# Substitutions in a nanobody against a Hymenobacter lipocalin-like protein

The target was a lipocalin-like domain-containing protein from Hymenobacter: MPRTIYLFLLSLLVFCSACKKEKEEAKPAPALEGRWEYKSTTEYTYDANGKVVSQKESVNPDPYHMDITTTTLTYIDARTNQPESYPSNIKREGDILYFLPGTSTKGQILNLTEHTLTLRYDNRWGNPGAALLYAFDEHYVR

The starting binder was a nanobody (VHH), numbered sequentially along its chain: QVQLVESGGGLVQPGRSLRLSCAASGYTIENAWMAWYRQAPGKQRELVASIFLRSRKFYADSVKGRFTISRDNGKNTVYLQMNSLKPEDTAVYYCNVITENYWGQGTQVTVSS

Predicted starting complex, target first:
């Protein structure tokens, strides 16, 4: 009589032994304030229907920083570390950065991390009903 | 009441220079997005140059290296220095506050030999 096949069942232990209850960690939102190094600009032009008809990448040959405080924005010549102009007065409301006085000149914060900032400007801000003609995105790092 | 008044246009020979001025009243230009547009007969109005904040300048490809936009905040005035003028620069030049859609009446520039 042929005897019995011995079948050794290997126990497959699938344990997530390090599964701790995830504790929510509220990291602080990245600060807008600080010194930002200019990297590049993306420029857009639009047709009458609001479609992009040109997109142009550029890098300013004159290096600069943008110094932001809670109330001011200053462009700094990166070669000399001296202001290129007097500070602009600013006010932030959410993802909008107003250049004072008034509210018609503004930028939109498209991206803000600990190390990157993208600011968008277009020709319609402060002018409801204007046709979109052109915009640009300024890209910064720190 | 906001007014933009352009001046400095005229008839000049090719290769010569003109300086346009745009004096603003009733509106402070210091942080405004200011522009020069031009319109030649039978053509659409086109952006020539703009200045944003104190030092951010943009130019149409057709004028780069020849035209310079600037402003004097003390005089509340924007300028367009136009060098090496060509017949193709013949147009009415308009000052504009981009974000407010305020326009001047325009100044004629004619480049002809």
């Amino acid at each position: 009589m042929p005897r019995t096949i011995y079948l050794f069942l290997l126990s497959l232990l699938v344990f997530c032994s390090a599964c701790k209850k995830e504790k929510e960690e509220a990291k602080p939102a990245p600060a807008l304030e600080g010194r930002w190094e200019y990297k590049s600009t993306t420029e857009y032009t639009y047709d009458a229907n609001g479609k992009v008809v040109s997109q142009k990448e550029s890098v300013n040959p004159d290096p600069y920083h943008m110094d932001i405080t809670t109330t001011t924005l200053t462009y700094i010549d990166a070669r000399t570390n001296q202001p290129e102009s007097y500070p602009s007065n600013i006010k932030r409301e959410g993802d909008i950065l107003y250049f004072l006085p008034g509210t018609s000149t503004k930028g939109q914060i498209l991206n803000l991390t600990e190390h990157t900032l993208t600011l968008r400007y277009d020709n319609r801000w402060g002018n409801p009903g204007a046709a979109l003609l052109y915009a640009f995105d300024e890209h910064y790092v720190r | 009441q906001v007014q933009l008044v352009e001046s400095g246009g005229g008839l000049v020979q090719p290769g010569r220079s003109l300086r346009l001025s745009c004096a603003a009243s009733g509106y402070t230009i210091e942080n405004a997005w200011m522009a020069w547009y031009r319109q030649a007969p039978g053509k659409q109005r086109e952006l020539v140059a703009s200045i944003f904040l104190r030092s951010r300048k943009f130019y149409a490809d057709s004028v780069k290296g020849r035209f310079t936009i600037s402003r004097d905040n003390g005089k509340n005035t924007v300028y367009l220095q136009m060098n090496s003028l060509k017949p193709e620069d013949t147009a009415v030049y308009y000052c504009n506050v981009i974000t407010e859609n305020y326009w001047g009446q325009g100044t004629q520039v004619t480049v002809s030999s």

Every structure and binding effect described here was predicted by computation, not measured.

1. The first round put tyrosine in place of Phe52 and glutamate in place of Leu53, both in the binder's CDR2 loop. Neither old residue had assignable contacts, since the starting design could not be placed reliably on the target. The prediction was impaired binding. The variant also lacked a defined pose, leaving the loss unexplained, and the starting design remained the parent.

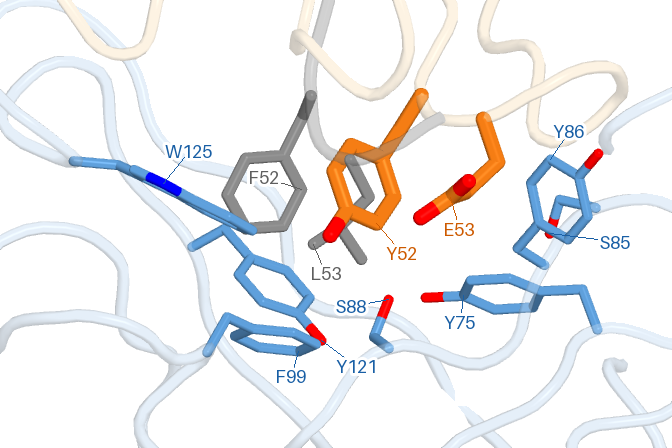
Tyr52 and Glu53 (orange) replace the old side chains (gray), with target residues including Tyr75, Phe99 and Tyr121 in blue. Here and below, any dashes link polar atoms that lie close in one sampled model; the text follows the consensus of the predictions, so the two can differ.

2. The same parent, its contacts unknown, received serine in place of Trp33 in CDR1 and tryptophan in place of Phe52. The target was predicted to find this a tighter partner, and both substitutions were kept. A defined pose emerged: Ser33 hydrogen-bonded to target Thr105 through backbone and side chain, while Trp52 lay against target Tyr121, Asp122, Tyr134 and Phe136. Less bulk at 33 may have let the broad indole reach this aromatic patch, although neither change was tested alone.

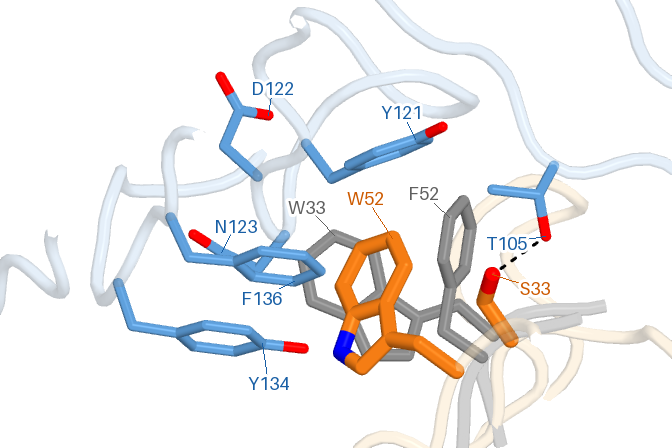
Trp52 and Ser33 replace phenylalanine and tryptophan near target Thr105, Tyr121, Tyr134 and Phe136.

3. Alanine went in place of Ser33, the partner of target Thr105, and proline in place of Arg54, a CDR2 residue that rested on target Tyr64 and Tyr75 and formed a salt bridge with Glu84. Engineered into the parent, the pair loosened predicted binding and was dropped. No reliable pose remained. The missing hydroxyl, the missing charge or proline's constraint on the loop could each have been responsible.

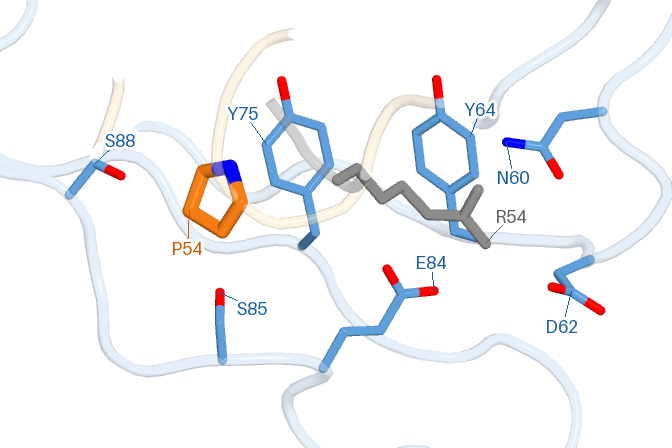
Proline in place of Arg54, with target Tyr64, Tyr75 and Glu84.

4. Histidine went in place of Arg56 in CDR2, and glycine in place of Thr99 in CDR3. Arg56 had hydrogen-bonded to target Tyr64, touched Phe136 and paired with Glu138; Thr99 had lain against target Ser104 and Thr105, bonding to the former's backbone. Set against the parent, the variant was a stronger predicted binder and replaced it. His56 met target Glu43 and Phe136 and hydrogen-bonded to Tyr134, which lost its bond to binder Ser50. Gly99 only grazed target Ser104 and the loop around Trp125. A compact ring at 56, or greater freedom in CDR3, apparently outweighed the lost polar contacts.

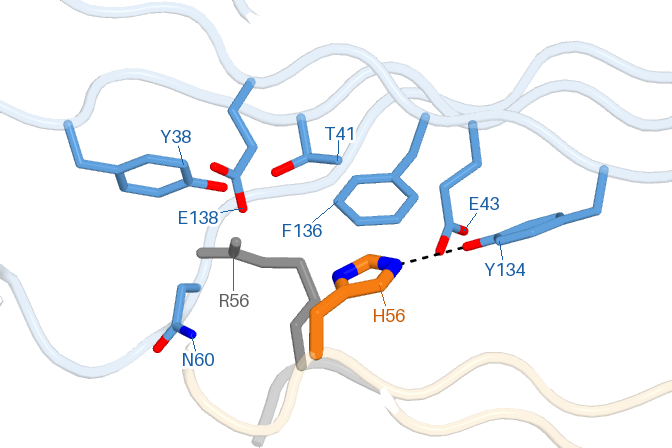
Histidine in place of Arg56, with target Glu43, Tyr134, Phe136 and Glu138.

5. This round put asparagine in place of Arg54, still on target Tyr64, Tyr75 and Glu84, and valine in place of Ile98, a CDR3 residue that touched target Asn123 and bonded through its backbone to Ser104. In their presence, modelled binding appeared greatly diminished, and the parent stood. Asn54 only brushed target Glu84, and Val98 made glancing contacts around Asn123. The binder shifted, gaining contacts with target Tyr75 and Tyr86 but losing CDR1 hydrogen bonds to Ser88 and Thr105. The shorter side chains probably could not hold the original arrangement.

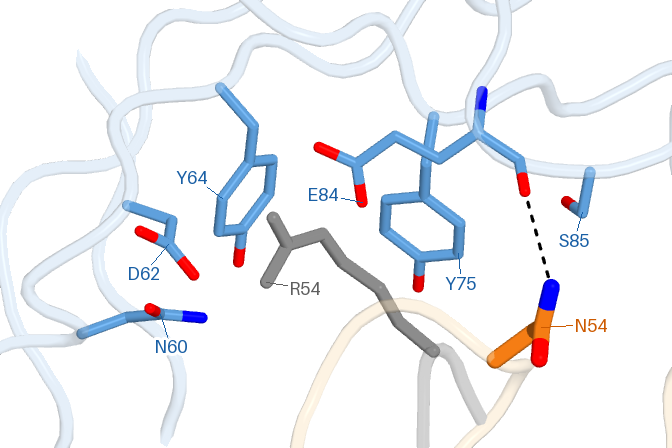
Asparagine in place of Arg54, with target Tyr64, Tyr75 and Glu84.

6. Asparagine went in place of Tyr27, which bonded from CDR1 to the backbone of target Ser104, and tyrosine in place of Leu53, which nestled against target Phe99, Thr105 and Tyr121. The calculation gave severely impaired binding, and neither was kept. The variant had no dependable pose. Asparagine may have been too short to keep the bond, or tyrosine too large for the leucine's niche.

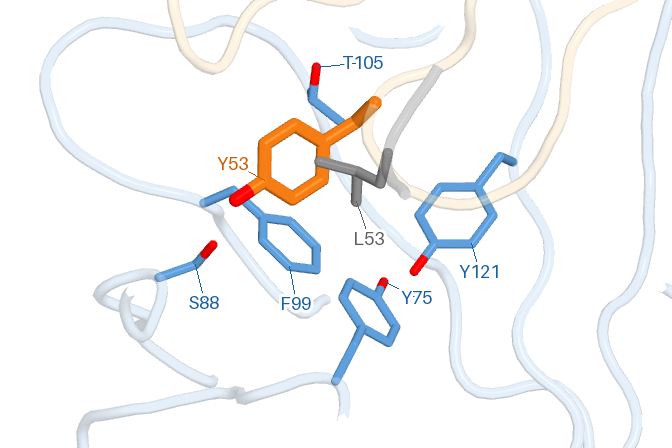
Tyrosine in place of Leu53, laid onto the parent's pose beside target Phe99, Thr105 and Tyr121.

7. Next came threonine in place of Arg54, the partner of target Glu84, and glutamate in place of Gly99, which skimmed target Ser104 and the Trp125 loop. So engineered, the binder was expected to be a far looser partner and was set aside. It could no longer be placed with confidence. Threonine could not supply the salt bridge, and glutamate may have crowded a close approach to the target.

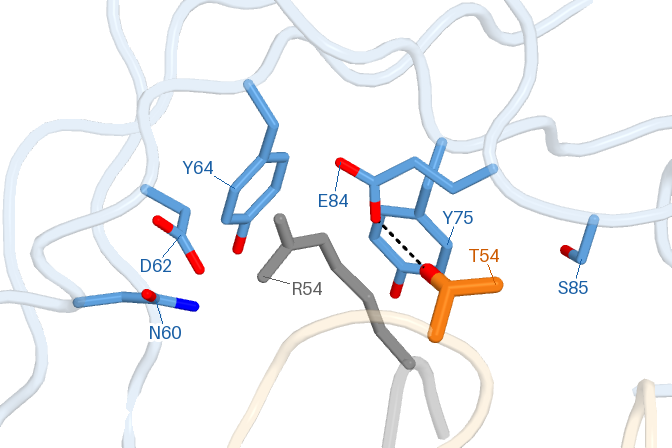
Threonine in place of Arg54, with target Asp62, Tyr64, Tyr75 and Glu84.

8. CDR2 received aspartate in place of Ser50, which lightly touched target Tyr134, and glutamate in place of Trp52, which covered the target's aromatic patch. These substitutions sharply loosened computed binding and were discarded. No clear pose survived, plausibly because carboxylates are costly to strip of water and substitute poorly for an indole against aromatic rings and target Asp122.

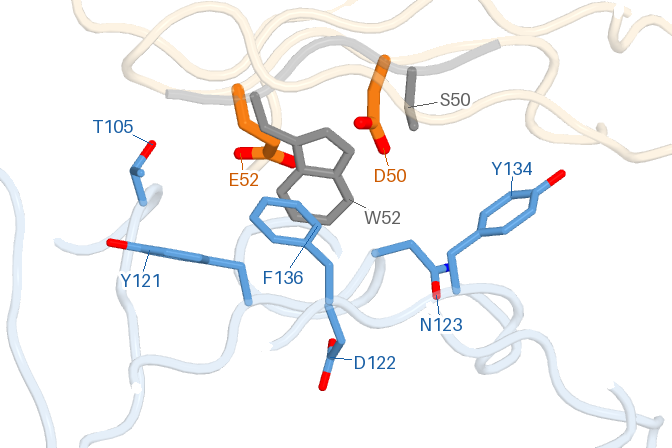
Glu52 and Asp50 replace tryptophan and serine near target Tyr121, Asp122, Tyr134 and Phe136.

9. Tryptophan went in place of Ser33, which bonded to target Thr105, and asparagine in place of Phe58, a CDR2 residue lying on target Thr45 and Tyr134. The variant was a much weaker predicted binder than the parent, which was retained. Its pose was uncertain. Restoring tryptophan removed the serine hydroxyl and may have obstructed the approach to Thr105, but this round could not separate the two changes.

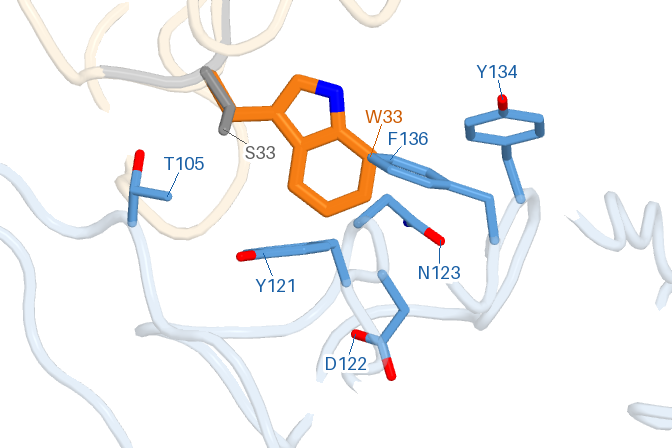
Tryptophan in place of Ser33, laid onto the parent's pose beside target Thr105, Tyr121 and Asn123.

10. Methionine went in place of Phe58, on target Thr45 and Tyr134, and valine in place of Ile98, on target Ser104 and Asn123. With both present, predicted binding appeared diminished, and the parent stayed. Met58 touched target Tyr134 and Phe136, while Val98 kept its backbone bond to Ser104 but no longer pressed against Asn123. That lost packing, echoing round 5, was a possible cause, though methionine may also have contributed.

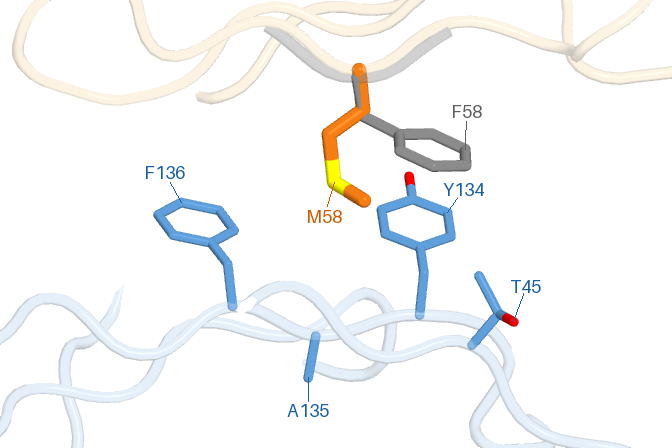
Methionine in place of Phe58, with target Thr45, Tyr134 and Phe136.

11. This round put phenylalanine in place of Leu53, beside target Phe99, Thr105 and Tyr121, and leucine in place of Phe58, beside target Thr45 and Tyr134. Modelling indicated greatly impaired binding, so the exchange was abandoned. No trustworthy pose was found. As in round 6, an aromatic ring at 53 may have fitted poorly in a space suited to leucine.

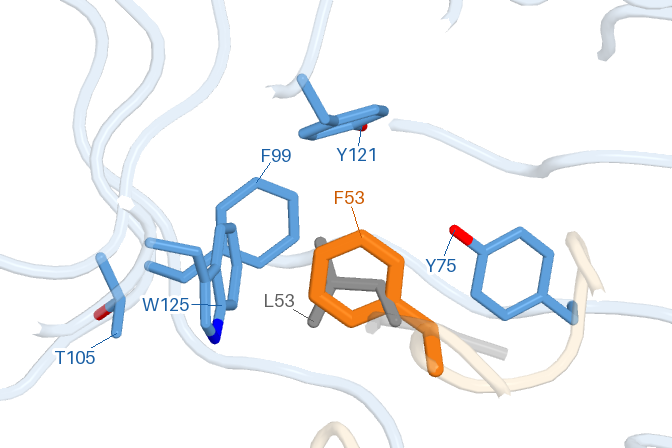
Phenylalanine in place of Leu53, with target Phe99, Thr105 and Tyr121.

12. Glycine went in place of Leu53, in its niche by target Phe99, and phenylalanine in place of Arg54, on target Tyr64, Tyr75 and Glu84. The target was predicted to find this a much looser partner, and the parent was unchanged. The variant had no settled pose, perhaps because hydrophobic packing and the neighbouring salt bridge had been removed together.

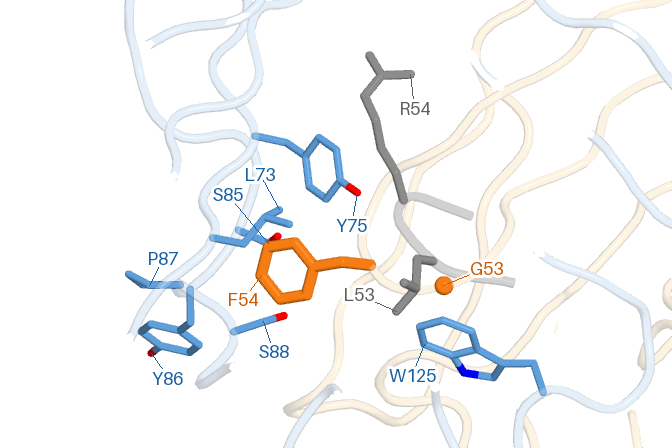
Gly53 and Phe54 replace leucine and arginine, shown with target Tyr75, Tyr86 and Trp125.

13. CDR2 received threonine in place of Lys57, which only brushed target Glu43, and asparagine in place of Phe58, on target Thr45 and Tyr134. Built into the parent, the pair tightened predicted binding and was carried forward. Thr57 grazed target Glu43 and Tyr134, and Asn58 stayed against Tyr134. These contacts did not explain the gain. They did show that asparagine could be accommodated at 58, making Trp33 the likelier source of the loss in round 9.

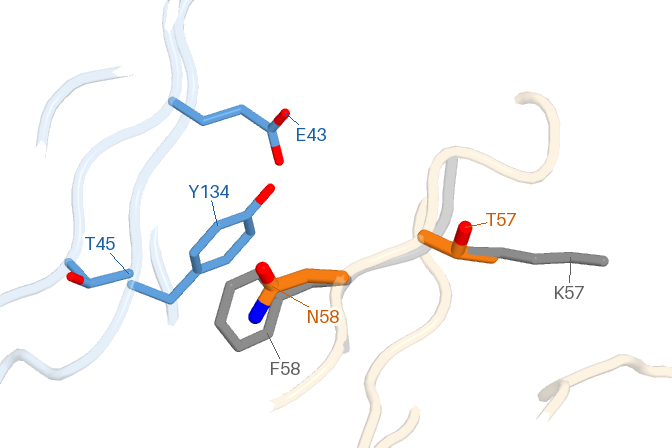
Thr57 and Asn58 replace lysine and phenylalanine near target Glu43, Thr45 and Tyr134.

14. Glutamine went in place of Trp52, which spanned target Tyr121, Asp122, Asn123, Tyr134 and Phe136, and tyrosine in place of Asn58, on target Tyr134. Against the new parent, this was a far weaker binder in the model and was not adopted. Gln52 met target Tyr121, Trp125 and Phe136, and Tyr58 stayed on Tyr134. Binder Ser50, Leu53 and Arg54 gained contacts, but Tyr27, Asn31 and His56 lost hydrogen bonds. Removing the indole probably unsettled the wider interface, although Tyr58 may have shared in the effect.

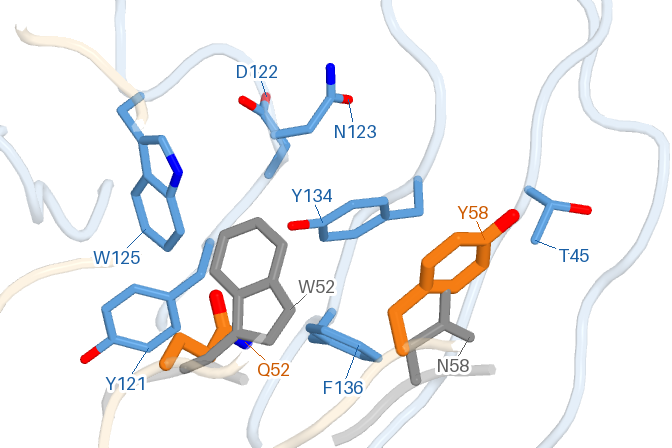
Gln52 and Tyr58 replace tryptophan and asparagine near target Tyr121, Trp125, Tyr134 and Phe136.

15. Phenylalanine went in place of Arg54, which now bonded to the backbone of target Asp62 besides meeting Tyr64, Tyr75 and Glu84, and aspartate in place of Glu100, a CDR3 residue on target Ser104. In their presence, computed binding appeared greatly diminished, and both were rejected. Phe54 still touched target Tyr64, Tyr75 and Glu84, but without the salt bridge or hydrogen bond. Asp100 gained a bond to target Ser104, while binder Asn31 lost its bond to target Leu100 and binder Ile98 its packing on Asn123. Packing alone at 54 seemed insufficient.

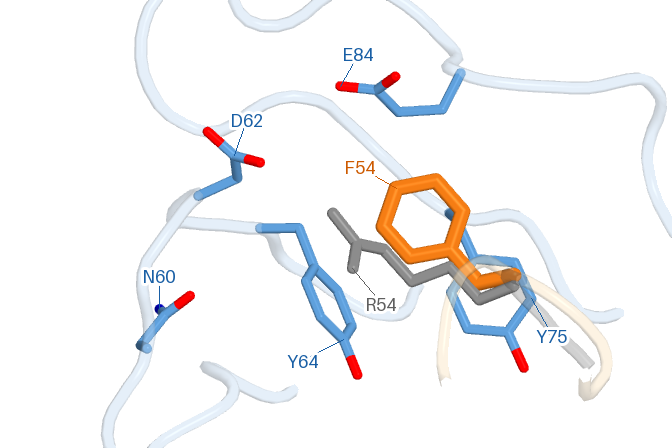
Phenylalanine in place of Arg54, with target Asp62, Tyr64, Tyr75 and Glu84.

The best design came from round 13 and carried Ser33, Trp52, His56, Thr57, Asn58 and Gly99. It was predicted to bind far better than the start, with moderate confidence in its interface: QVQLVESGGGLVQPGRSLRLSCAASGYTIENASMAWYRQAPGKQRELVASIWLRSHTNYADSVKGRFTISRDNGKNTVYLQMNSLKPEDTAVYYCNVIGENYWGQGTQVTVSS

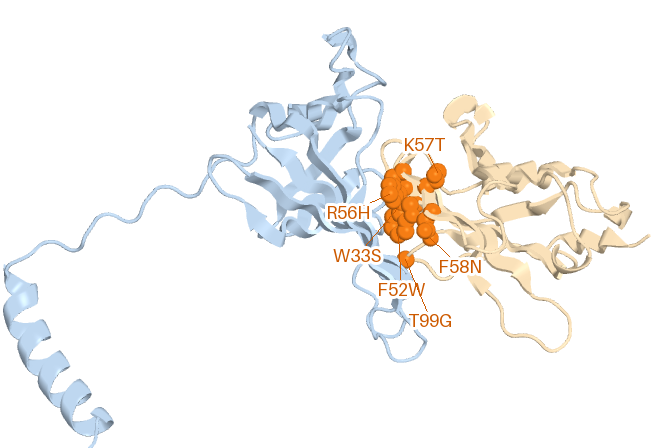
The final complex, with the target pale blue, the binder pale orange and the side chains that differ from the start as orange spheres.

The predictions favored an interface centred on CDR2: a broad aromatic side chain at 52 against target Tyr121, Tyr134 and Phe136, leucine at 53 beside target Phe99, and arginine at 54 to lie along target Tyr64 and Tyr75 and pair with Glu84. Histidine at 56 and asparagine at 58 suited target Tyr134. Around this core, binder Tyr27 and Asn31 supplied hydrogen bonds, Ile98 and Glu100 met target Asn123 and Ser104, and framework Tyr37 and Leu47 covered target Leu133. Small residues, serine and glycine, were preferred at 33 and 99.

The predictions disfavored tryptophan at 33, acidic residues at 50, 52, 53 or 99, glutamine at 52, rings or glycine at 53, valine at 98, and every replacement tried for Arg54. Because substitutions always came in pairs, each single-position preference remained an inference.